# Mutations in a minibinder against an oomycete U2A'/phosphoprotein 32 family protein

The target is a U2A'/phosphoprotein 32 family A C-terminal domain-containing protein from Oomycota, possibly a single domain of it.

Target sequence: MADGSSSSMDDGAQAQPQRQSLPLTADVVMDRAGVYDLLAMKELVLRDEELTELEPSCAQSLASLEILSLSHNRLSSLENFQHFGNLIEVSLAFRFCS

Starting binder: PSEIVEQLEALLEQLRRVMEERMRRRRRKGGKYSRKIRVNLEIDEAEIEDEETRRLARERLRRVKERLERAQ

Computed backbone of the complex, before any changes:
């Protein structure tokens, strides 16, 4: 039995993600939509991703976007949404802290 | 009344500014480029315990959506 390092494969206990802020980023878009050419994307639907805000570089990369749905998220800021110049439909979900 | 209503008003003001900038760009381009935008708004009501606050939030969202659609 030569596998004395099997415990190292169980070291998936990475640092827990920070849950208070979860920005929509280009990496999230590419991962969820399975595409690499964000400038050509016309429609993006991201539901149930716990998104709180929009990263400015992501907004700029989605310059051609016409339909954006962020339903079932918890947005607390609309900063950077002004960079979407071609939208014809947008769905936004908000969450508020008490 | 509260922090929730205050946060909502701030976000609705941000939305208004975004839509105004879009309308300015539409005028500059001769109005052909981005004629109308459909806006759908949701609130996660599960964290709002007070029914009156939930009702107020829904009404303000509805009112803003109607104003934005009228302005376009």
């Amino acid at each position: 039995m030569a596998d004395g390092s099997s415990s190292s494969m169980d070291d998936g206990a990475q640092a827990q993600p920070q849950r208070q802020s979860l920005p929509l980023t280009a990496d999230v878009v590419m991962d969820r939509a399975g595409v690499y050419d964000l400038l050509a994307m016309k429609e993006l639907v991201l539901r149930d991703e716990e998104l709180t805000e929009l990263e400015p570089s992501c907004a700029q990369s989605l310059a051609s976007l016409e339909i954006l749905s962020l339903s079932h998220n918890r947005l607390s800021s609309l900063e950077n949404f002004q960079h979407f110049g071609n939208l014809i439909e947008v769905s936004l979900a908000f969450r508020f802290c008490s | 009344p509260s922090e929730i209503v205050e946060q909502l008003e701030a976000l609705l003001e941000q939305l208004r500014r975004v839509m105004e900038e879009r309308m300015r760009r539409r005028r500059r381009k001769g109005g052909k480029y981005s004629r109308k935008i459909r806006v759908n708004l949701e609130i996660d009501e599960a964290e709002i315990e007070d029914e009156e606050t939930r009702r107020l939030a829904r009404e303000r969202l509805r009112r803003v959506k109607e104003r934005l659609e009228r302005a376009q």

All structures and effects described here come from comparing computed models of the complex, and none has been measured.

1. D44P changes a loop residue just past the binder's strand, where the aspartate makes a backbone hydrogen bond with target F94 and lies against R95. The mutant ranks about level with the starting design, which remains the parent sequence, the best so far. Proline has no amide hydrogen to donate, and both contacts go, but its ring meets target F96, which may compensate.

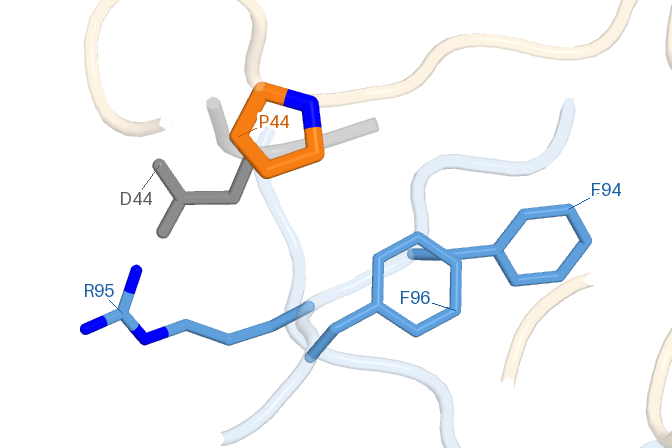
D44P beside target F94, R95 and F96, with the old side chain in gray, the new one in orange and target residues in blue. The close-ups each come from a single predicted structure, whose polar contacts are dashed; some don't hold up in repeat predictions, and the text doesn't count them.

2. Y33L replaces a binder loop tyrosine that hydrogen-bonds to target N86. Predicted affinity is essentially unchanged, and the mutation is not kept. Leucine finds no lasting contact with the target, so the tyrosine's bond probably contributes little.

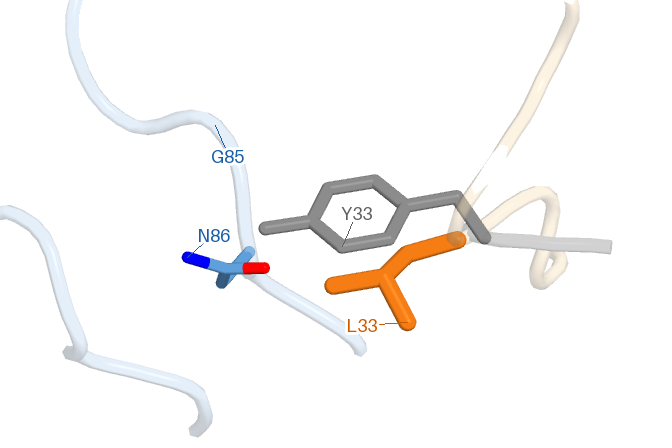
Y33L with target G85 and N86.

3. N40Q/L41D alters two neighbors on the binder's strand. N40 pairs through its backbone with target V90 and L92 and hydrogen-bonds to S91, while L41 rests against L92 and F94. The mutant is far less likely to bind, by the model, which cannot place it reliably on the target. A carboxylate among hydrophobic side chains is a plausible cause, though this pair alone cannot separate the two mutations.

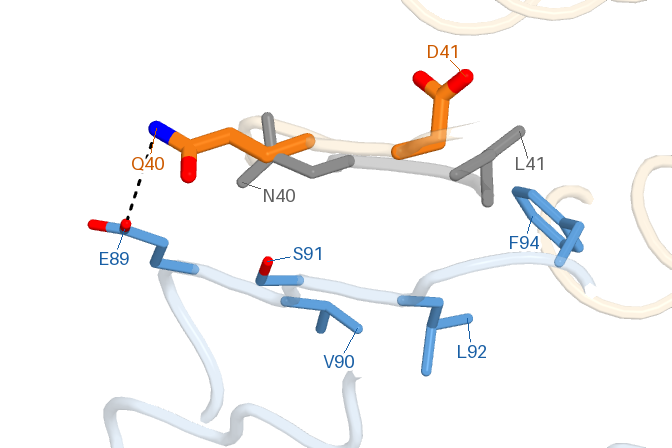
N40Q/L41D with target E89, V90, S91, L92 and F94.

4. D44Q returns to the aspartate that bonds to the backbone of target F94 and touches R95. It brings neither a predicted gain nor a loss, and the parent sequence stands. Glutamine preserves both contacts and adds a hydrogen bond to target H72. In this background, the position appears to accept quite different side chains.

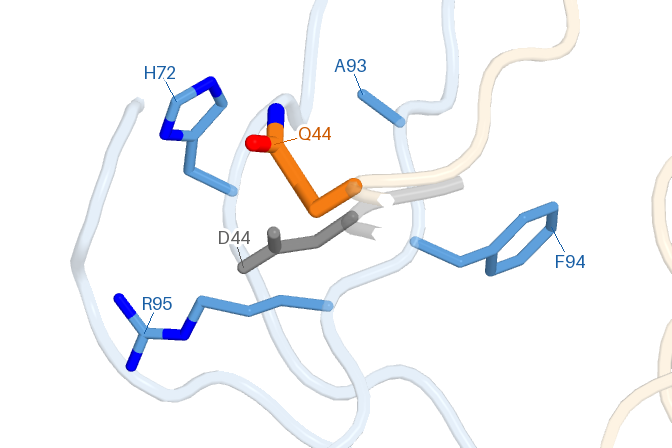
D44Q with target H72, A93, F94 and R95, the old binder superposed on the new pose.

5. L41E changes only the strand leucine that contacts target L92 and F94. Predicted affinity falls steeply, and no dependable binding mode emerges. Burying a charge there would mean stripping away its water with no partner to compensate. The result suggests that L41D could have been enough to cause the loss in mutant 3, although it says nothing about N40Q.

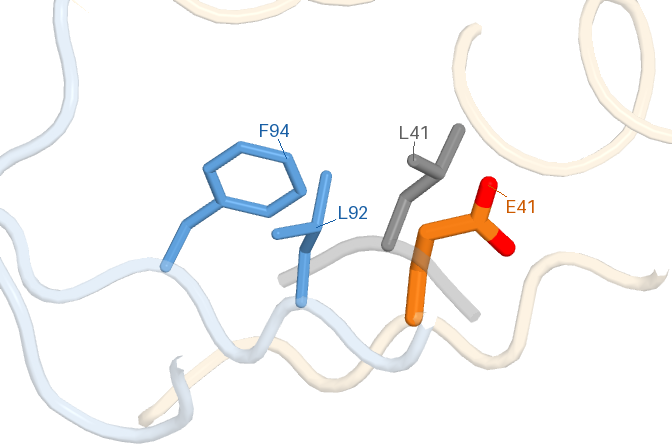
L41E with target L92 and F94.

6. R25K swaps a helix arginine that hydrogen-bonds to the backbone of target Q82. The ranking hardly moves, so arginine stays. Lysine only grazes target Q82 and H83, and the binder also loses the bond from R22 to target L87 and the contact from I37 to target I88. These interactions seem to carry little weight.

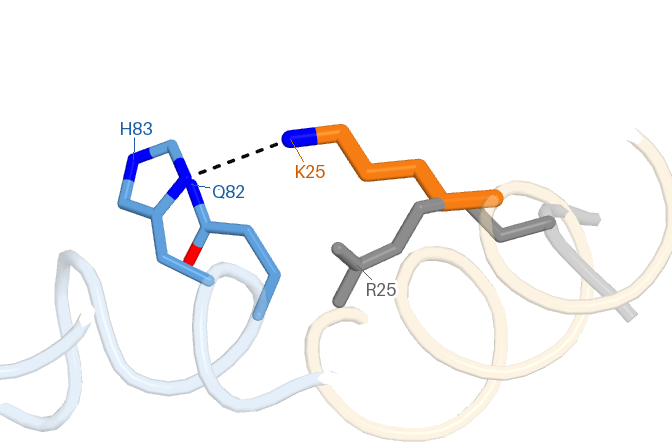
R25K with target Q82 and H83, the old binder superposed on the new pose.

7. I4A/I37R removes two binder isoleucines at opposite ends of the interface: I4 in the helix touches target F96, and I37, just before the strand, touches L87, I88 and V90. The pair is predicted to impair binding severely, and the model settles on no trustworthy arrangement. Alanine offers less surface to the phenylalanine and arginine brings charge to a hydrophobic patch, so either or both could be responsible.

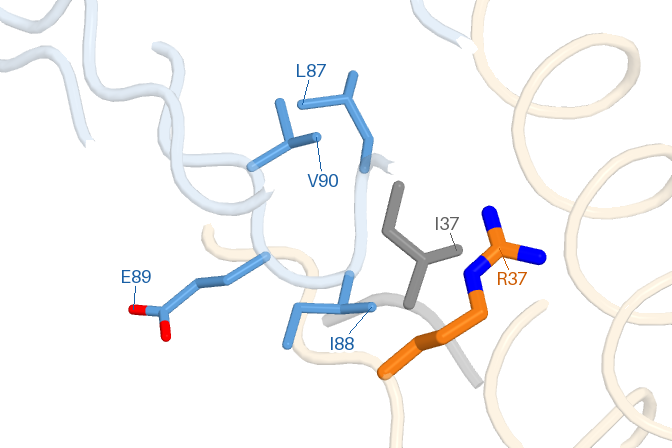
I37R with target L87, I88, E89 and V90.

8. E42W puts a large aromatic residue on the binder's strand, where glutamate pairs through its backbone with target L92 and F94 and touches A93. The mutant ranks much as the parent sequence does and is set aside. Tryptophan keeps the pairing and lies across target S91 and A93, while binder L61 comes into contact with target F94. There is evidently room for bulk here, but no apparent reward for it.

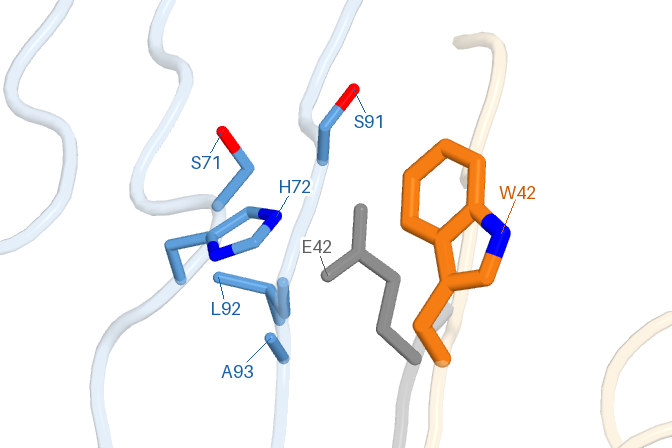
E42W with target S71, H72, S91, L92 and A93.

9. E42D shortens the same glutamate, paired with target L92 and F94 and adjacent to A93, by one methylene. Predicted affinity rises, and this mutant becomes the parent sequence. Aspartate makes the same contacts, and binder L61 again reaches target F94. Since that also happened with tryptophan, to no benefit, the contacts do not explain the gain.

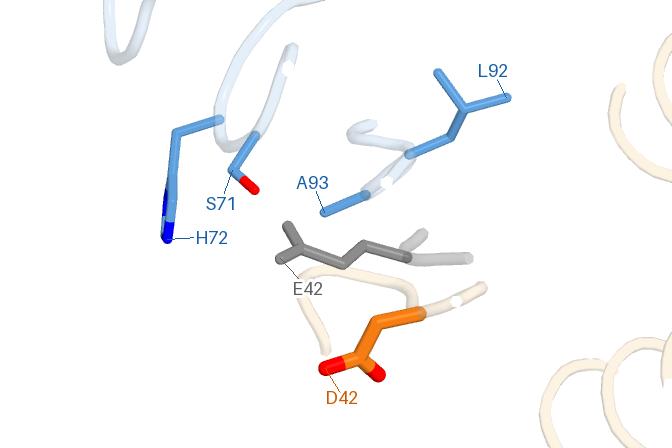
E42D with target S71, H72, L92 and A93.

10. E47D shortens an acidic residue in the binder loop after the strand. In the new parent sequence, E47 forms a salt bridge with target R74, touches R95 and hydrogen-bonds through its backbone to S98. The mutation is neutral in the model and is not adopted. Aspartate makes its salt bridge with target R95 instead and contacts F96, apparently an even trade between two arginines.

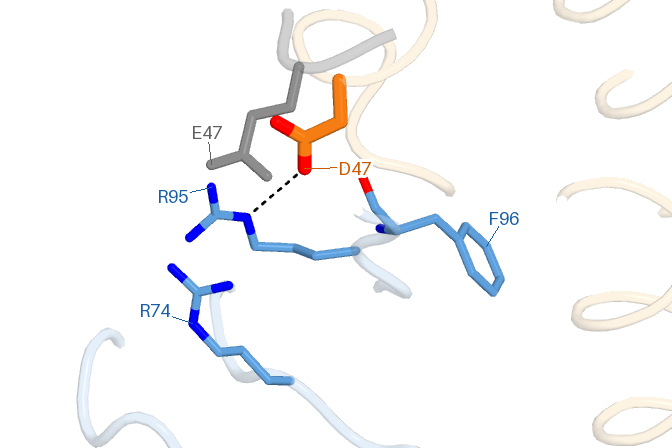
E47D with target R74, R95 and F96.

11. I37L moves the branch point of a binder loop side chain that now touches only target L87. Predicted binding stays about the same, and isoleucine is retained. Leucine spreads along target L87, I88, E89 and V90, yet the wider footprint earns nothing. Either aliphatic residue seems adequate for this patch.

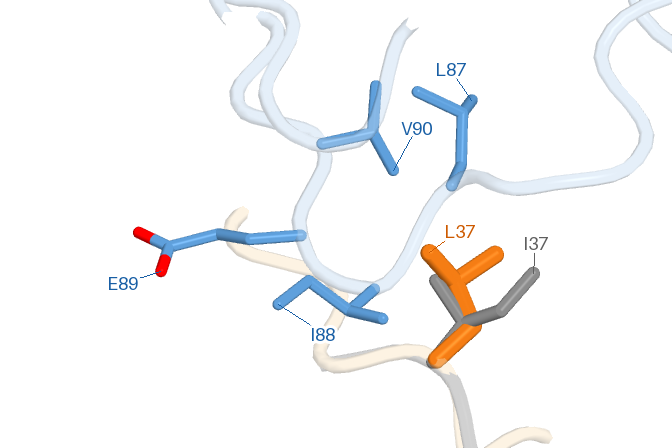
I37L with target L87, I88, E89 and V90.

12. E47W replaces the binder glutamate that bridges to target R74 and contacts R95 and S98. The mutant ranks worse than the parent sequence. Tryptophan lies against target R95 but forms neither the salt bridge nor the backbone bond. Given that aspartate was tolerated, the likely preference is for a negative charge near these arginines.

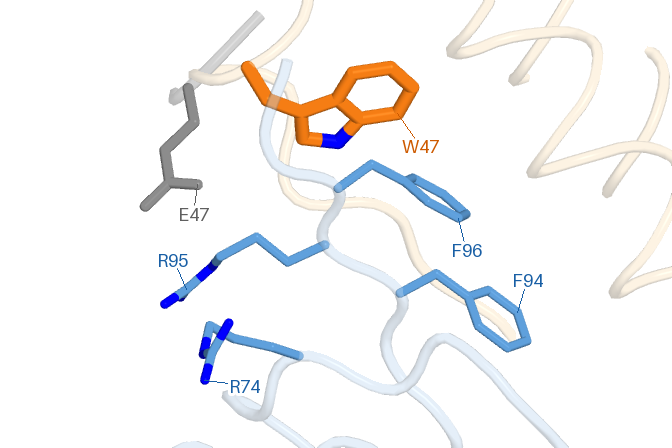
E47W with target R74, F94, R95 and F96.

13. I43E changes the last residue of the binder's strand, an isoleucine in only marginal contact with target F94. The result is a large predicted loss. Glutamate does find partners, forming a salt bridge with target R47 and a hydrogen bond to S71, and touching A93. However, the complex shifts, and binder R38, V39 and N40 lose contacts with target E89, V90 and S91. The charge probably fits poorly on the hydrophobic side of the strand and is accommodated at the expense of the wider interface.

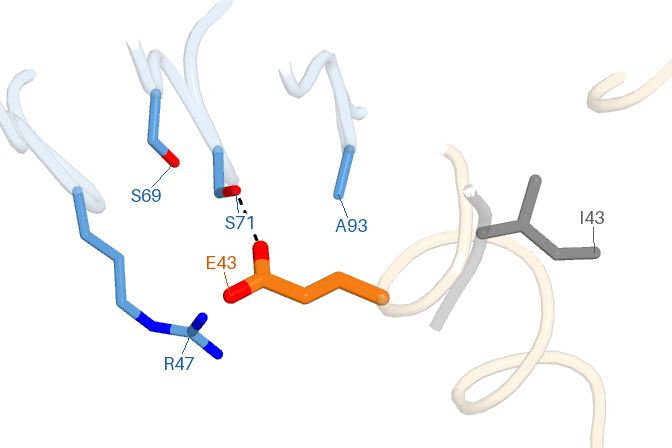
I43E with target R47, S69, S71 and A93, the old binder superposed on the new pose.

14. D44Q is now tested in the E42D background, where binder D44 has a salt bridge with target R95 as well as its backbone bond to F94. Predicted affinity falls, and the aspartate stays. Glutamine keeps the backbone bond, still touches target R95 and bonds to the backbone of N73, but the salt bridge is gone, as is binder L11's contact with target F96. Mutant 4 had no such salt bridge to lose, which may be why the same mutation was harmless there.

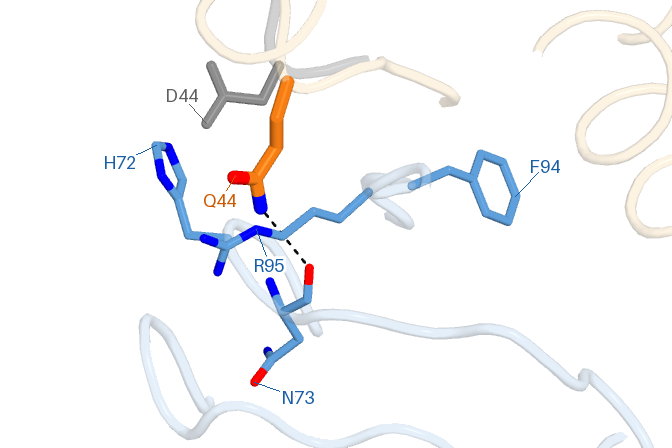
D44Q with target H72, N73, F94 and R95.

15. L11Q mutates a binder helix leucine that sits among target S76, S77, F94 and F96. By the model, this mutant is less likely to bind than the parent sequence. Glutamine hydrogen-bonds to the backbone of target L75 but keeps only F94 of its former neighbors. Binder L12 and I48 pick up contacts with the two phenylalanines, which apparently cannot make up for a polar amide in the leucine's place.

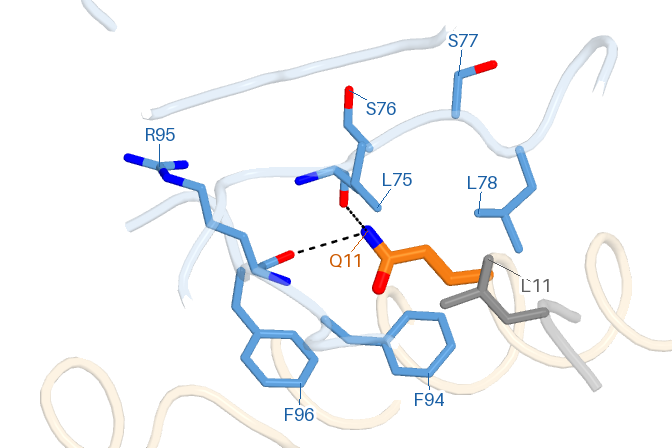
L11Q with target L75, S76, S77, L78, F94, R95 and F96.

16. I43F/E47D changes both the strand isoleucine that just brushes target F94 and the loop glutamate that contacts R74, R95 and S98. The combination is predicted to improve binding and is carried forward as the parent sequence. Binder F43 meets target F96, D47 touches R95 and F96 and bonds to the F96 backbone, and I48 also reaches F96. Because E47D alone was neutral in the same background, the gain probably comes from the aromatic ring filling space beside target F96, perhaps helped by the shorter acid.

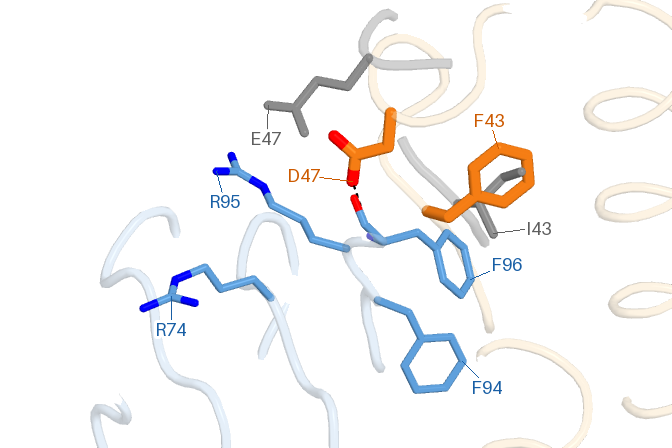
I43F/E47D with target R74, F94, R95 and F96.

17. L8H replaces a binder helix leucine that rests on target F96. The mutant ranks far worse and is discarded. Histidine touches both target F94 and F96 and bonds to the backbone of R95, while binder Q7 loses its contact with F96. A polar imidazole is probably a poor fit within this hydrophobic cluster, even with a hydrogen bond available.

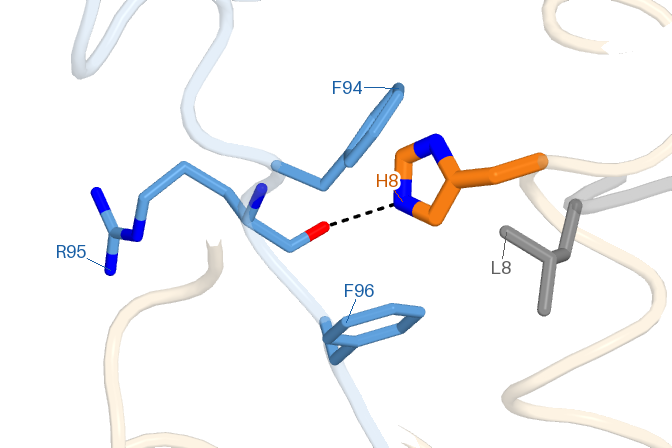
L8H with target F94, R95 and F96.

18. L8M/F43A changes two binder residues that both contact target F96, one from the helix and one from the strand. Predicted affinity drops sharply, leaving the parent sequence in place. Methionine and alanine each still touch target F96, but binder D47 loses its contacts with that residue and R35 its salt bridge to target E66. A cavity left by the missing ring would fit this result, although the methionine may share the blame.

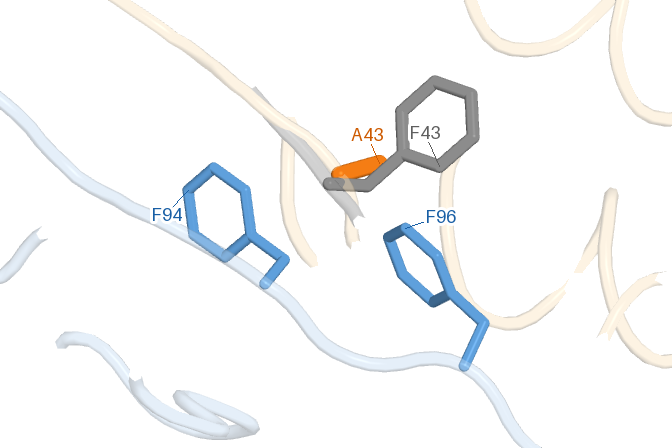
F43A with target F94 and F96.

19. R22I replaces a binder helix arginine that only skims the target loop from F84 to L87. This is a predicted gain, and the mutation is kept. Isoleucine settles against target Q82, while binder R26 now contacts target N86 and L87 and bonds to the L87 backbone. A compact hydrophobic residue may suit the site better than a long, charged one with no firm partner, and may leave room for R26.

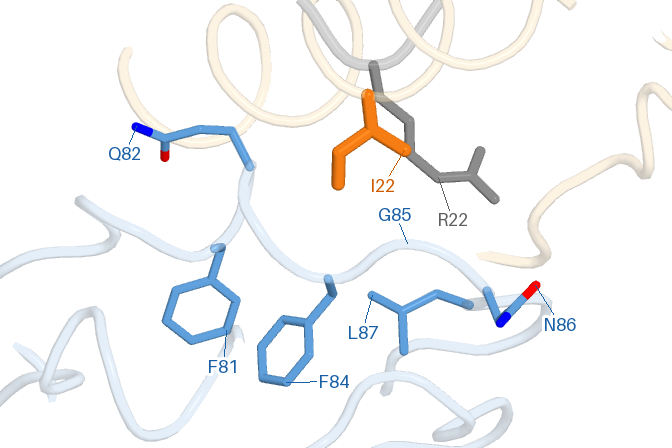
R22I with target F81, Q82, F84, G85, N86 and L87.

The best design overall is mutant 19, which carries R22I/E42D/I43F/E47D. It ranks far better than the starting binder, and its interface is predicted with confidence.

Final binder: PSEIVEQLEALLEQLRRVMEEIMRRRRRKGGKYSRKIRVNLDFDEADIEDEETRRLARERLRRVKERLERAQ

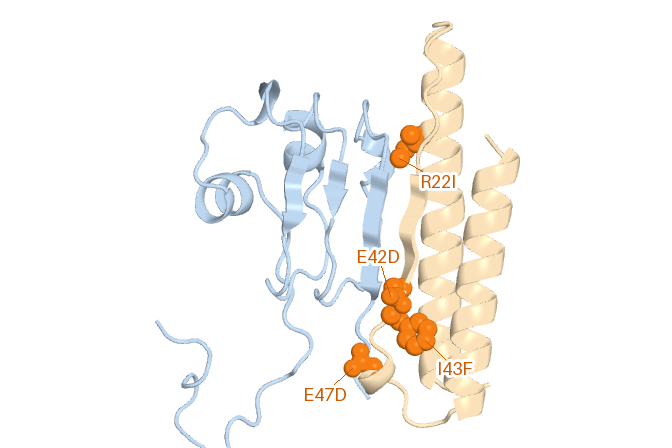
The final complex, with the target in pale blue, the binder in pale orange and the side chains that differ from the start as orange spheres.

The predictions favor a binder that pairs a strand with the target's strand and lays a helix alongside it. Binder residues 38, 40, 42 and 44 supply backbone hydrogen bonds to target I88, V90, L92 and F94. The most sensitive side chains are those gathered around target L92, F94 and F96: leucine is favored at binder positions 8, 11 and 41, and phenylalanine at 43. Binder I4 and I37 add hydrophobic contacts at either end, and are best kept aliphatic, although their separate importance is unresolved.

Around that core, the model prefers acidic residues at binder positions 44 and 47, near target R95, and isoleucine over arginine at 22, against target Q82. It also prefers aspartate at 42, for reasons the contacts leave open. Positions 25 and 33 tolerate the mutations tried. The main thing to avoid is a charged or polar side chain in the hydrophobic cluster: at positions 8, 11 and 43, such residues find new hydrogen bonds or a salt bridge, and predicted affinity still falls.